# Tuning an antibody against an ICE replication protein

The target is the STY4534 family ICE replication protein from Enterobacterales.

Target sequence: MSTQSQQASTKTEYFNLTIKGMGYLSNIRQVNGPNGTFISCVVNGLSGPTDNASYTRFDVTVAGKEASSLINRCQKSVDEDKQVLIGFVLSNPKTDIFTLNSGEHAGEQRVSLKARLIKVDWIK

Starting antibody Fv, numbered sequentially along each chain: VH: QVQLQQPGAELVMPGASVKLSCKASGYTFTKYWMHWVKQRPGEGLEWIGEIDPKKGKTNDNQKFKGKATLTVDKSSSTAYMQLSSLTSEDSAVYYCARGLLPPLSEGVIGYWGQGTSVTVSS VL: DIQMTQSPSSLSASLGGKVTITCKASQDIGVFLAWYQHKPGKGPRLLIHYDGRLQPGIPSRFSGSGSGRDYSFSISNLEPVDIATYYCLQVNSGSTFGAGTKLELK

Here is the predicted structure of the unmutated complex.
């Protein structure tokens, strides 16, 4: 009797829709969710012409133990407003439209560019 | 495009001082650290130091303490390096160069001037 | 006080060939290394920075690899425009250039 079906299930490949770059880390927060604690932070990715760079803000959740450990090591530096540059890989980019609840612009809509931070290649 | 304009040559007397200029354009001057690099004839590149043009803070190679003083003029987007007590050892090409990433200190150098050739006559 | 040992000091190679230049750091510098091209009468040009990334506008025949203490830089399919002196630069602590490698064509 053949066992052909068992070979097909040893590994699962995923589609590779990622953003790789470098940028500055800020606003590291520990968040309590229904499935436990996770880390959120801001990554300001360097973009545009290298002559005079611009920033793209990502509001990210940190995925996996390795990336979470690396981001946690940055907590003190980020809280002290030190410049923390990371090499990063993001996945699952999406937009989130929200309404401002207070202040001068209450009632206006804004866009959050969200992603998952799946890898920290290095920290400087 | 980033441009760092330096005078081509300076001829100076031993024991004197010289102030080298580096006029920046094509970017926001205060966003990026400015570096200075020395190259003697027939020799390699040697890092002198860097300056934050926003705050005026410097990081200097210990070898050049007392020799090189880095300053900026924000209003003219110009970086300066003063070399004091000149000797023949100071005859070299001196480059200014902008950091690659804002506002990172001790980072990769991204863009270079053409250099000023300083000759200390005997 | 990081020293960079660059090898070789000079090279001759044929058009269309490949060359490799190495730099060794006196201590671990991670990915914080860059490579520069320097031609007489011009300022140096950044080729490769952090983690082997090519600067925009640099042809893919230039490559860099390594981490820790040992780094390699290669040029494939050599062209006459590649005649220059090449330098590594560590930026982990302070900044230290390698001594340079002069590339000539046969």
């Amino acid at each position: 009797m053949s066992t052909q079906s068992q070979q097909a299930s040893t590994k699962t490949e995923y589609f590779n829709l990622t953003i790789k770059g470098m940028g500055y880390l800020s606003n590291i927060r520990q968040v309590n969710g229904p499935n436990g604690t996770f880390i959120s932070c801001v990554v300001n990715g360097l973009s545009g012409p290298t002559d005079n760079a611009s920033y793209t803000r990502f509001d990210v959740t940190v995925a996996g133990k390795e990336a979470s450990s690396l981001i946690n090591r940055c907590q003190k530096s980020v809280d002290e407003d030190k410049q923390v540059l990371i090499g990063f890989v993001l996945s699952n980019p999406k937009t989130d439209i929200f309404t401002l609840n207070s202040g001068e612009h209450a009632g206006e809509q804004r866009v959050s560019l969200k992603a998952r931070l799946i890898k920290v290649d290095w920290i400087k | 495009q980033v441009q760092l304009q330096q005078p081509g040559a300076e001829l100076v007397m031993p024991g004197a001082s010289v102030k080298l200029s580096c006029k920046a354009s094509g970017y926001t001057f205060t966003k990026y650290w400015m570096h200075w690099v020395k190259q003697r004839p027939g020799e390699g590149l040697e890092w002198i130091g860097e300056i934050d043009p926003k705050k005026g803070k410097t990081n200097d190679n210990q070898k050049f303490k007392g020799k090189a003083t880095l300053t900026v003029d924000k209003s003219s987007s110009t970086a300066y390096m003063q070399l004091s007590s000149l000797t023949s050892e100071d005859s070299a090409v001196y480059y200014c160069a902008r950091g690659l990433l804002p506002p990172l200190s001790e980072g990769v150098i991204g863009y270079w001037g053409q250099g000023t050739s300083v000759t200390v006559s005997s | 006080d990081i020293q960079m040992t660059q090898s070789p000091s000079s090279l001759s190679a044929s058009l269309g060939g490949k060359v490799t230049i190495t730099c060794k750091a006196s201590q671990d510098i991670g990915v914080f290394l860059a490579w520069y091209q320097h031609k007489p009468g011009k300022g140096p040009r950044l080729l490769i920075h952090y983690d082997g990334r090519l600067q925009p506008g640099i042809p893919s025949r230039f490559s860099g690899s390594g981490s820790g203490r040992d780094y390699s830089f290669s040029i494939s399919n050599l062209e006459p425009v590649d005649i220059a002196t090449y330098y590594c630069l560590q930026v982990n602590s302070g900044s230290t250039f390698g001594a340079g490698t002069k590339l000539e064509l046969k």

None of these antibodies has been made or tested, so every structure and binding effect is a prediction.

## 1. Heavy Y27L/T28S and light V31T/D51N

Is heavy Y27L/T28S with light V31T/D51N predicted to be harmful or helpful? Harmful, apparently, so the starting design remains the parent sequence.

In the parent, heavy Tyr27 packs against target Asn52, which heavy Thr28 grazes. Light Val31 rests on target Trp122, and light Asp51 sits near the like-charged target Asp121. The variant has no reliable pose. Losing an aromatic ring and making a hydrophobic contact more polar may outweigh any relief from repulsion.

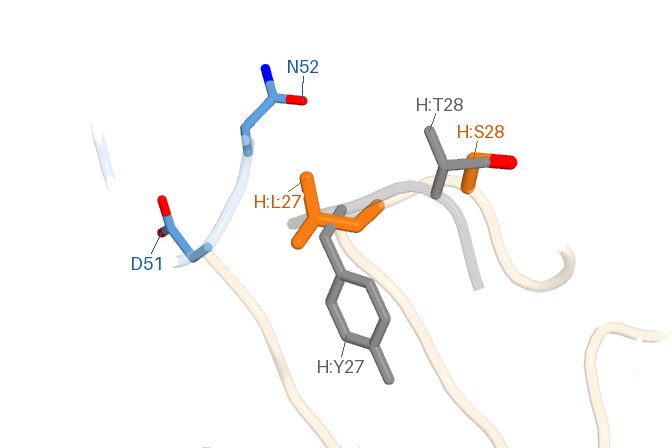
Heavy Y27L/T28S beside target Asp51 and Asn52, with old side chains gray, new ones orange and target residues blue. Dashes in these pictures mark polar contacts in a single prediction; a bond that most other predictions lack is treated as absent in the text.

## 2. Heavy Y32K and light F32E

Is heavy Y32K with light F32E a gain or a loss for predicted binding? Seemingly a loss.

Heavy Tyr32 hydrogen-bonds to the backbone of target Ala53, while light Phe32 lies against target Trp122 and Lys124. With both rings replaced by charges, the model cannot place the antibody confidently. Glutamate might pair with lysine, but is probably a poor partner for tryptophan's broad face.

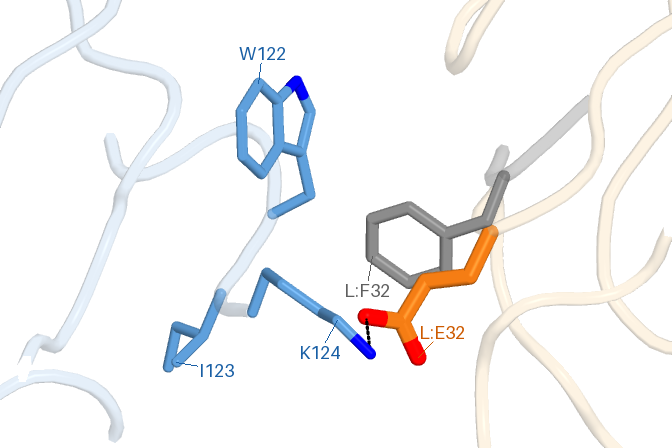
Light F32E beside target Trp122, Ile123 and Lys124.

## 3. Heavy P103Q/E106G

Does heavy P103Q/E106G bind more tightly than the parent in the model? Yes, far more tightly, and it becomes the parent sequence.

Both swaps lie in CDR-H3. Heavy Pro103 packs on target Tyr24 and Gln83, whereas glutamine only brushes them and target Tyr55. Heavy Gly106 keeps the backbone hydrogen bond that glutamate makes to target Lys124. These contacts hardly explain so large a gain. Removing a proline and adding a glycine may let the loop settle better, but neither swap is tested alone.

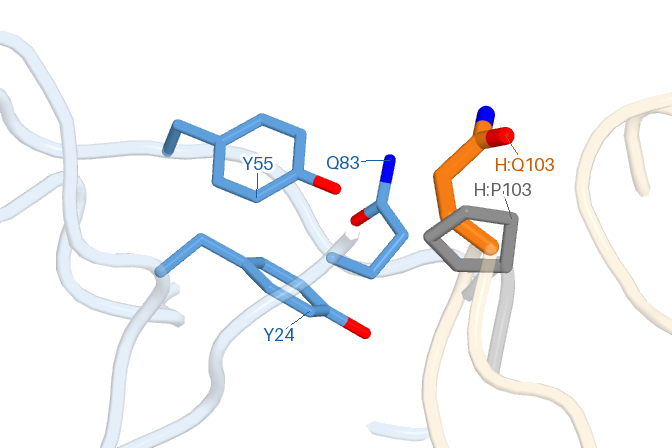
Heavy P103Q beside target Tyr24, Tyr55 and Gln83.

## 4. Heavy Y32G and light Y50F

Is the target expected to be bound less tightly after heavy Y32G with light Y50F? Yes, less tightly.

Glycine gives up heavy Tyr32's bond to the target Ala53 backbone. Light Phe50 still packs on target Trp122 and Lys124, but lacks tyrosine's contact with target Met22. Heavy Leu101 also leaves target Met22 and Leu46 for Lys124. New packing elsewhere, including heavy Leu100 on target Thr50, apparently fails to compensate.

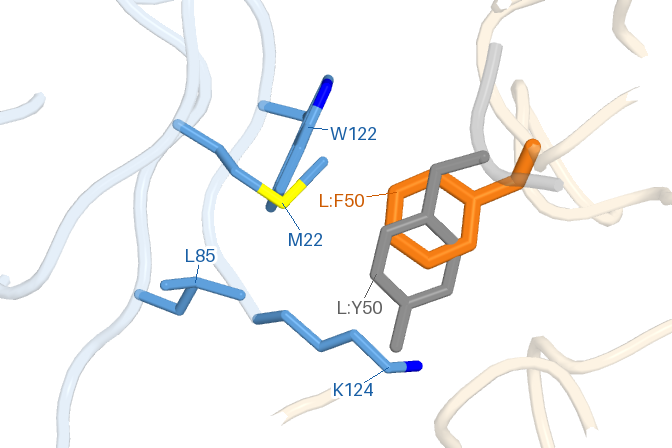
Light Y50F beside target Met22, Leu85, Trp122 and Lys124.

## 5. Heavy Y27N/P102Q/Q103R/L104D

Does the model find heavy Y27N/P102Q/Q103R/L104D harmful or helpful? Very harmful, apparently.

Heavy Tyr27 and Gln103 touch the target only lightly. Heavy Pro102, however, packs on target Leu46 and Ala53 and bonds through its backbone to target Tyr24, while heavy Leu104 packs on target Tyr24 and Lys124. No credible pose remains. Polar and charged groups plausibly suit this largely hydrophobic patch poorly.

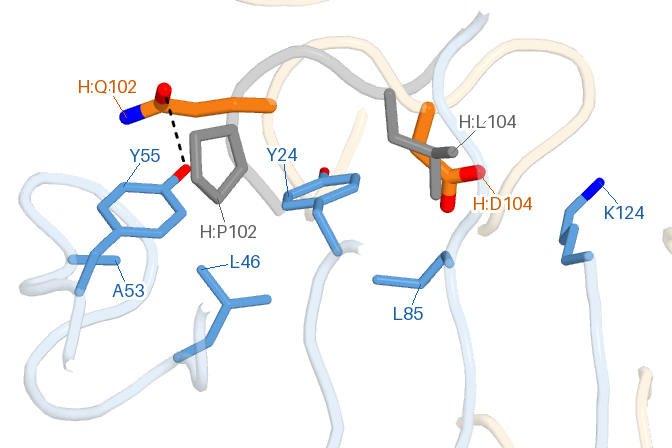
Heavy P102Q/L104D beside target Tyr24, Leu46, Ala53, Tyr55, Leu85 and Lys124.

## 6. Heavy G26T/Y32I/L100F and light Y50G

Would you call heavy G26T/Y32I/L100F with light Y50G a gain or a loss? Seemingly a large loss in predicted binding.

Heavy Gly26 has no steady contact, and heavy Leu100 just reaches target Thr50. The tyrosines do more: heavy Tyr32 bonds to target Ala53, and light Tyr50 covers target Met22, Trp122 and Lys124. The variant's placement is uncertain, but removing these two rings is a likely cause of the loss.

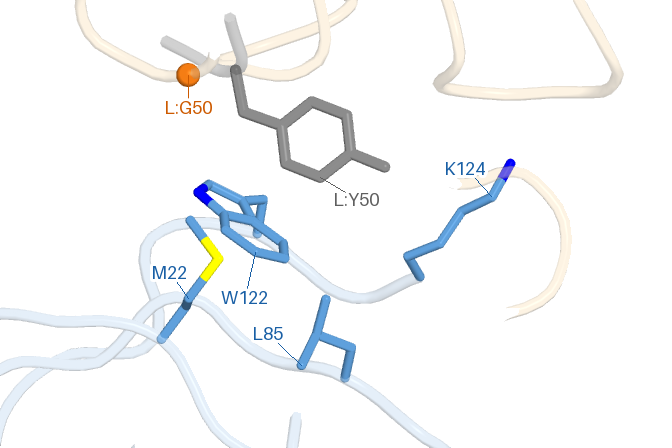
Light Y50G beside target Met22, Leu85, Trp122 and Lys124.

## 7. Heavy Q103N/L104M/G107Y and light V91I

Is heavy Q103N/L104M/G107Y with light V91I predicted to bind more tightly than the parent? No, much less tightly.

Beyond the light contacts of heavy Gln103, these positions surround target Lys124. Heavy Leu104 packs on it, heavy Gly107 skims it, and light Val91 binds it with a backbone hydrogen bond. The variant finds no dependable pose. Tyrosine in place of glycine could crowd this spot, though the milder swaps may contribute.

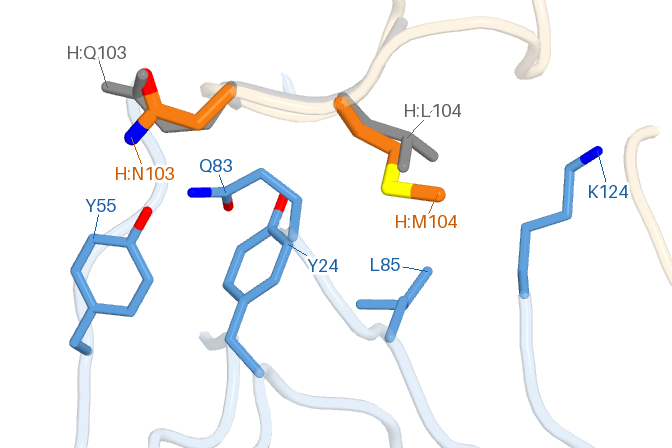
Heavy Q103N/L104M beside target Tyr24, Tyr55, Gln83, Leu85 and Lys124.

## 8. Heavy T28L/Y111I

Will modelled binding be weaker after heavy T28L/Y111I? Yes, weaker.

Heavy Tyr111 hydrogen-bonds to target Thr50 and the backbone of Thr50 and Asp51, and packs on Asp51. Isoleucine has no hydroxyl and only grazes that aspartate. Heavy Leu28 loses threonine's slight touch on target Asn52. Heavy Tyr32 moves its bonding from target Ala53 to Thr50 and Asp51, and heavy Arg98 trades a backbone bond for a salt bridge with target Asp51. That rearrangement seems a poor substitute.

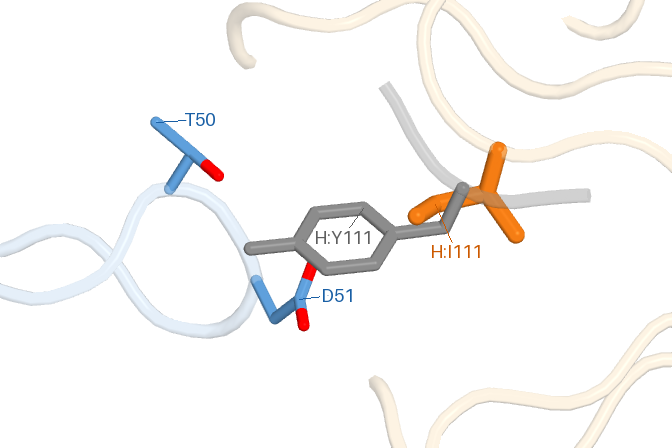
Heavy Y111I beside target Thr50 and Asp51.

## 9. Heavy S105P and light R53A

Is heavy S105P with light R53A expected to be harmful or helpful? Helpful, apparently, and both swaps enter the parent sequence.

Light Arg53 packs on target Met22 near the like-charged target Lys20, and alanine gives up both interactions. Heavy position 105 makes no steady contact as serine or proline. Elsewhere, heavy Thr28 and Lys31 gain hydrogen bonds to target Asn52 and heavy Tyr32 packs against it, while light Tyr50 leaves target Met22. Proline may usefully stiffen CDR-H3, but this step cannot separate that from charge relief.

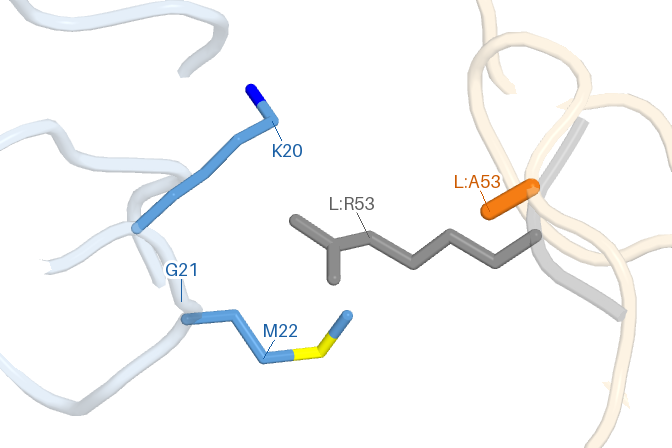
Light R53A beside target Lys20, Gly21 and Met22.

## 10. Heavy Y32L/G106A

Is heavy Y32L/G106A a predicted gain or loss? Seemingly a severe loss.

Leucine's side chain cannot reproduce heavy Tyr32's bond to target Ala53. Alanine adds a methyl group where heavy Gly106 offers its backbone to target Lys124, possibly straining the loop. With no trustworthy pose, we cannot divide the blame, although every variant lacking heavy Tyr32 has fared worse.

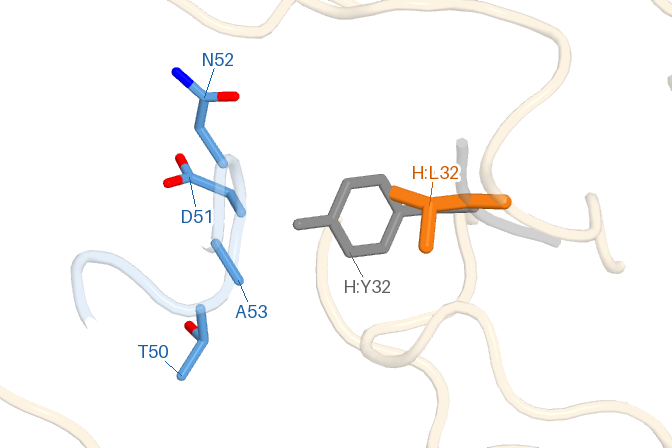
Heavy Y32L beside target Thr50, Asp51, Asn52 and Ala53.

## 11. Heavy T28D/Q103M and light V31I/N92Y

Should we expect tighter binding from heavy T28D/Q103M with light V31I/N92Y? No, far weaker binding.

Heavy Thr28 now bonds to target Asn52, and heavy Gln103 brushes target Tyr24, Tyr55 and Gln83. Light Val31 packs on target Trp122, and light Asn92 just meets target Lys124. The variant cannot be positioned reliably. Extra bulk on the light chain, or an acid near target Asp51, might be responsible.

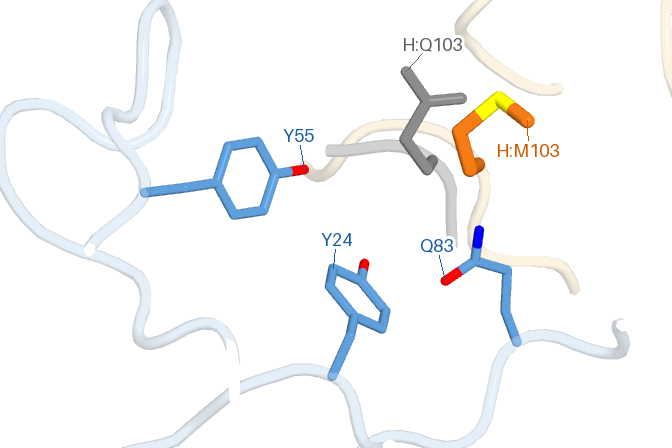
Heavy Q103M beside target Tyr24, Tyr55 and Gln83.

## 12. Light A53R/Q55A

Is the target bound less tightly in the model after light A53R/Q55A? No, about equally tightly, and the parent sequence stays.

The restored light Arg53 grazes target Lys20 and Met22, and light position 55 has no steady contact either way. Heavy Leu101 gains packing on target Leu85, and light Tyr50 regains target Met22. Since arginine returns at no evident net cost, charge relief looks less convincing as the explanation for step 9.

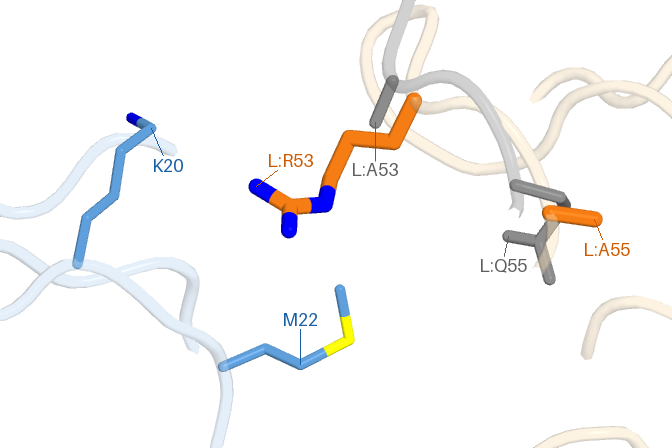
Light A53R/Q55A beside target Lys20 and Met22.

## 13. Heavy L101I/L104F

Is heavy L101I/L104F harmful or helpful to computed binding? Neither, apparently, so it is not carried forward.

Heavy Ile101 keeps target Met22 but exchanges Leu46 for Leu85. Heavy Phe104 packs on target Tyr24, Leu85 and Lys124, which leucine only brushes in this parent. Backbone bonds form from heavy Gln103 to target Gln83 and from light Asn92 to target Lys124, while that of heavy Gly106 disappears. The patch seems to accept other hydrophobic shapes without rewarding them.

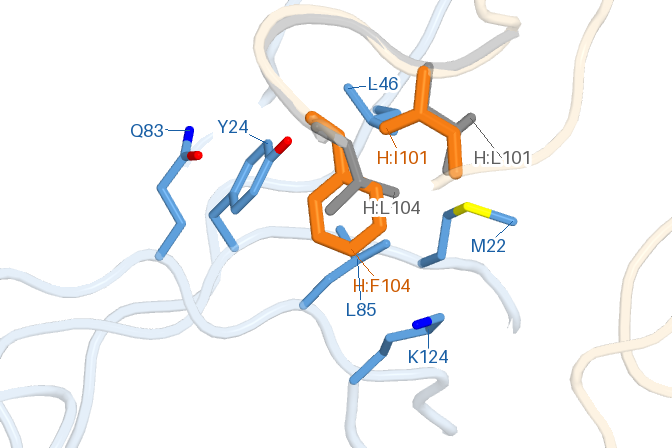
Heavy L101I/L104F beside target Met22, Tyr24, Leu46, Gln83, Leu85 and Lys124.

## 14. Heavy Y27F and light F32L/A53R/Q55A

Is heavy Y27F with light F32L/A53R/Q55A a gain or a loss in the model? Seemingly a gain, and this becomes the parent sequence.

Heavy Phe27 still packs on target Asn52, and light Leu32 on target Trp122 and Lys124. Light Arg53 sits near target Lys20, and light Ala55 makes no steady contact. Heavy Leu101 and light Tyr50 add packing on target Leu85, and Tyr50 regains target Met22, while heavy Lys31 and Tyr32 release target Asn52. Because light A53R/Q55A alone is neutral, the gain probably involves heavy Y27F, light F32L or both.

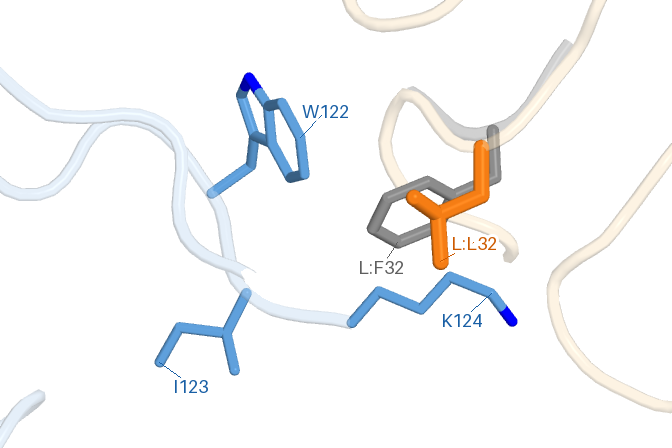
Light F32L beside target Trp122, Ile123 and Lys124.

## 15. Heavy G106Y and light Y50V

Does heavy G106Y with light Y50V bind more tightly than the parent, as modelled? No, far less tightly.

Heavy Gly106 bonds through its backbone to target Lys124, and light Tyr50 spans target Met22, Leu85 and Trp122. No convincing pose survives the swaps. Valine is probably too short to cover that surface, and tyrosine may not fit where glycine sits.

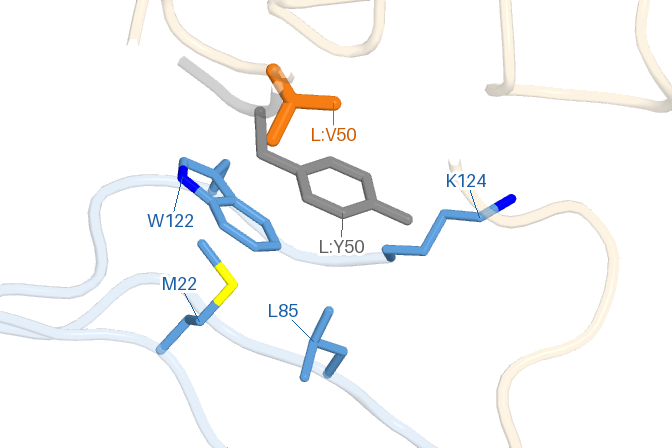
Light Y50V beside target Met22, Leu85, Trp122 and Lys124.

## What the predictions favor

The best design comes from step 14 and differs from the start by heavy Y27F/P103Q/S105P/E106G and light F32L/Q55A. Its predicted binding is far better than the starting design's, with moderate confidence in the interface.

Final sequence: VH: QVQLQQPGAELVMPGASVKLSCKASGFTFTKYWMHWVKQRPGEGLEWIGEIDPKKGKTNDNQKFKGKATLTVDKSSSTAYMQLSSLTSEDSAVYYCARGLLPQLPGGVIGYWGQGTSVTVSS VL: DIQMTQSPSSLSASLGGKVTITCKASQDIGVLLAWYQHKPGKGPRLLIHYDGRLAPGIPSRFSGSGSGRDYSFSISNLEPVDIATYYCLQVNSGSTFGAGTKLELK

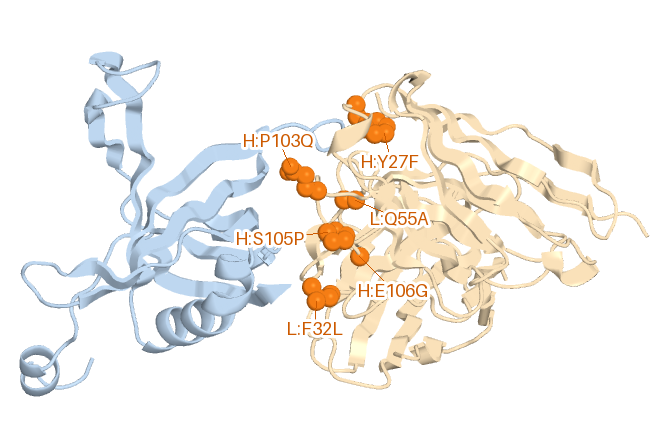
The final complex, with the target pale blue, the antibody pale orange and side chains that differ from the start as orange spheres.

Along the target's Thr50 to Ala53 loop, the predictions favor hydrogen-bonding side chains: heavy Thr28, Tyr32, Arg98 and Tyr111, with an aromatic ring at heavy 27. On the strands carrying target Met22, Tyr24, Leu46, Leu85 and Trp122, they favor hydrophobic packing from heavy Leu101, Pro102 and Leu104 and light Val31, Leu32 and Tyr50.

They also favor a CDR-H3 with heavy Pro105, Gly106 and Gln103, the last of which now bonds to target Tyr55. The backbones of heavy Gly106 and light Val91 hold target Lys124.

The swaps to avoid appear to be those that put charge on the hydrophobic contacts, enlarge heavy Gly106 or Gly107, or replace heavy Tyr32, heavy Tyr111 or light Tyr50. Because every step combines swaps, these preferences remain inferences.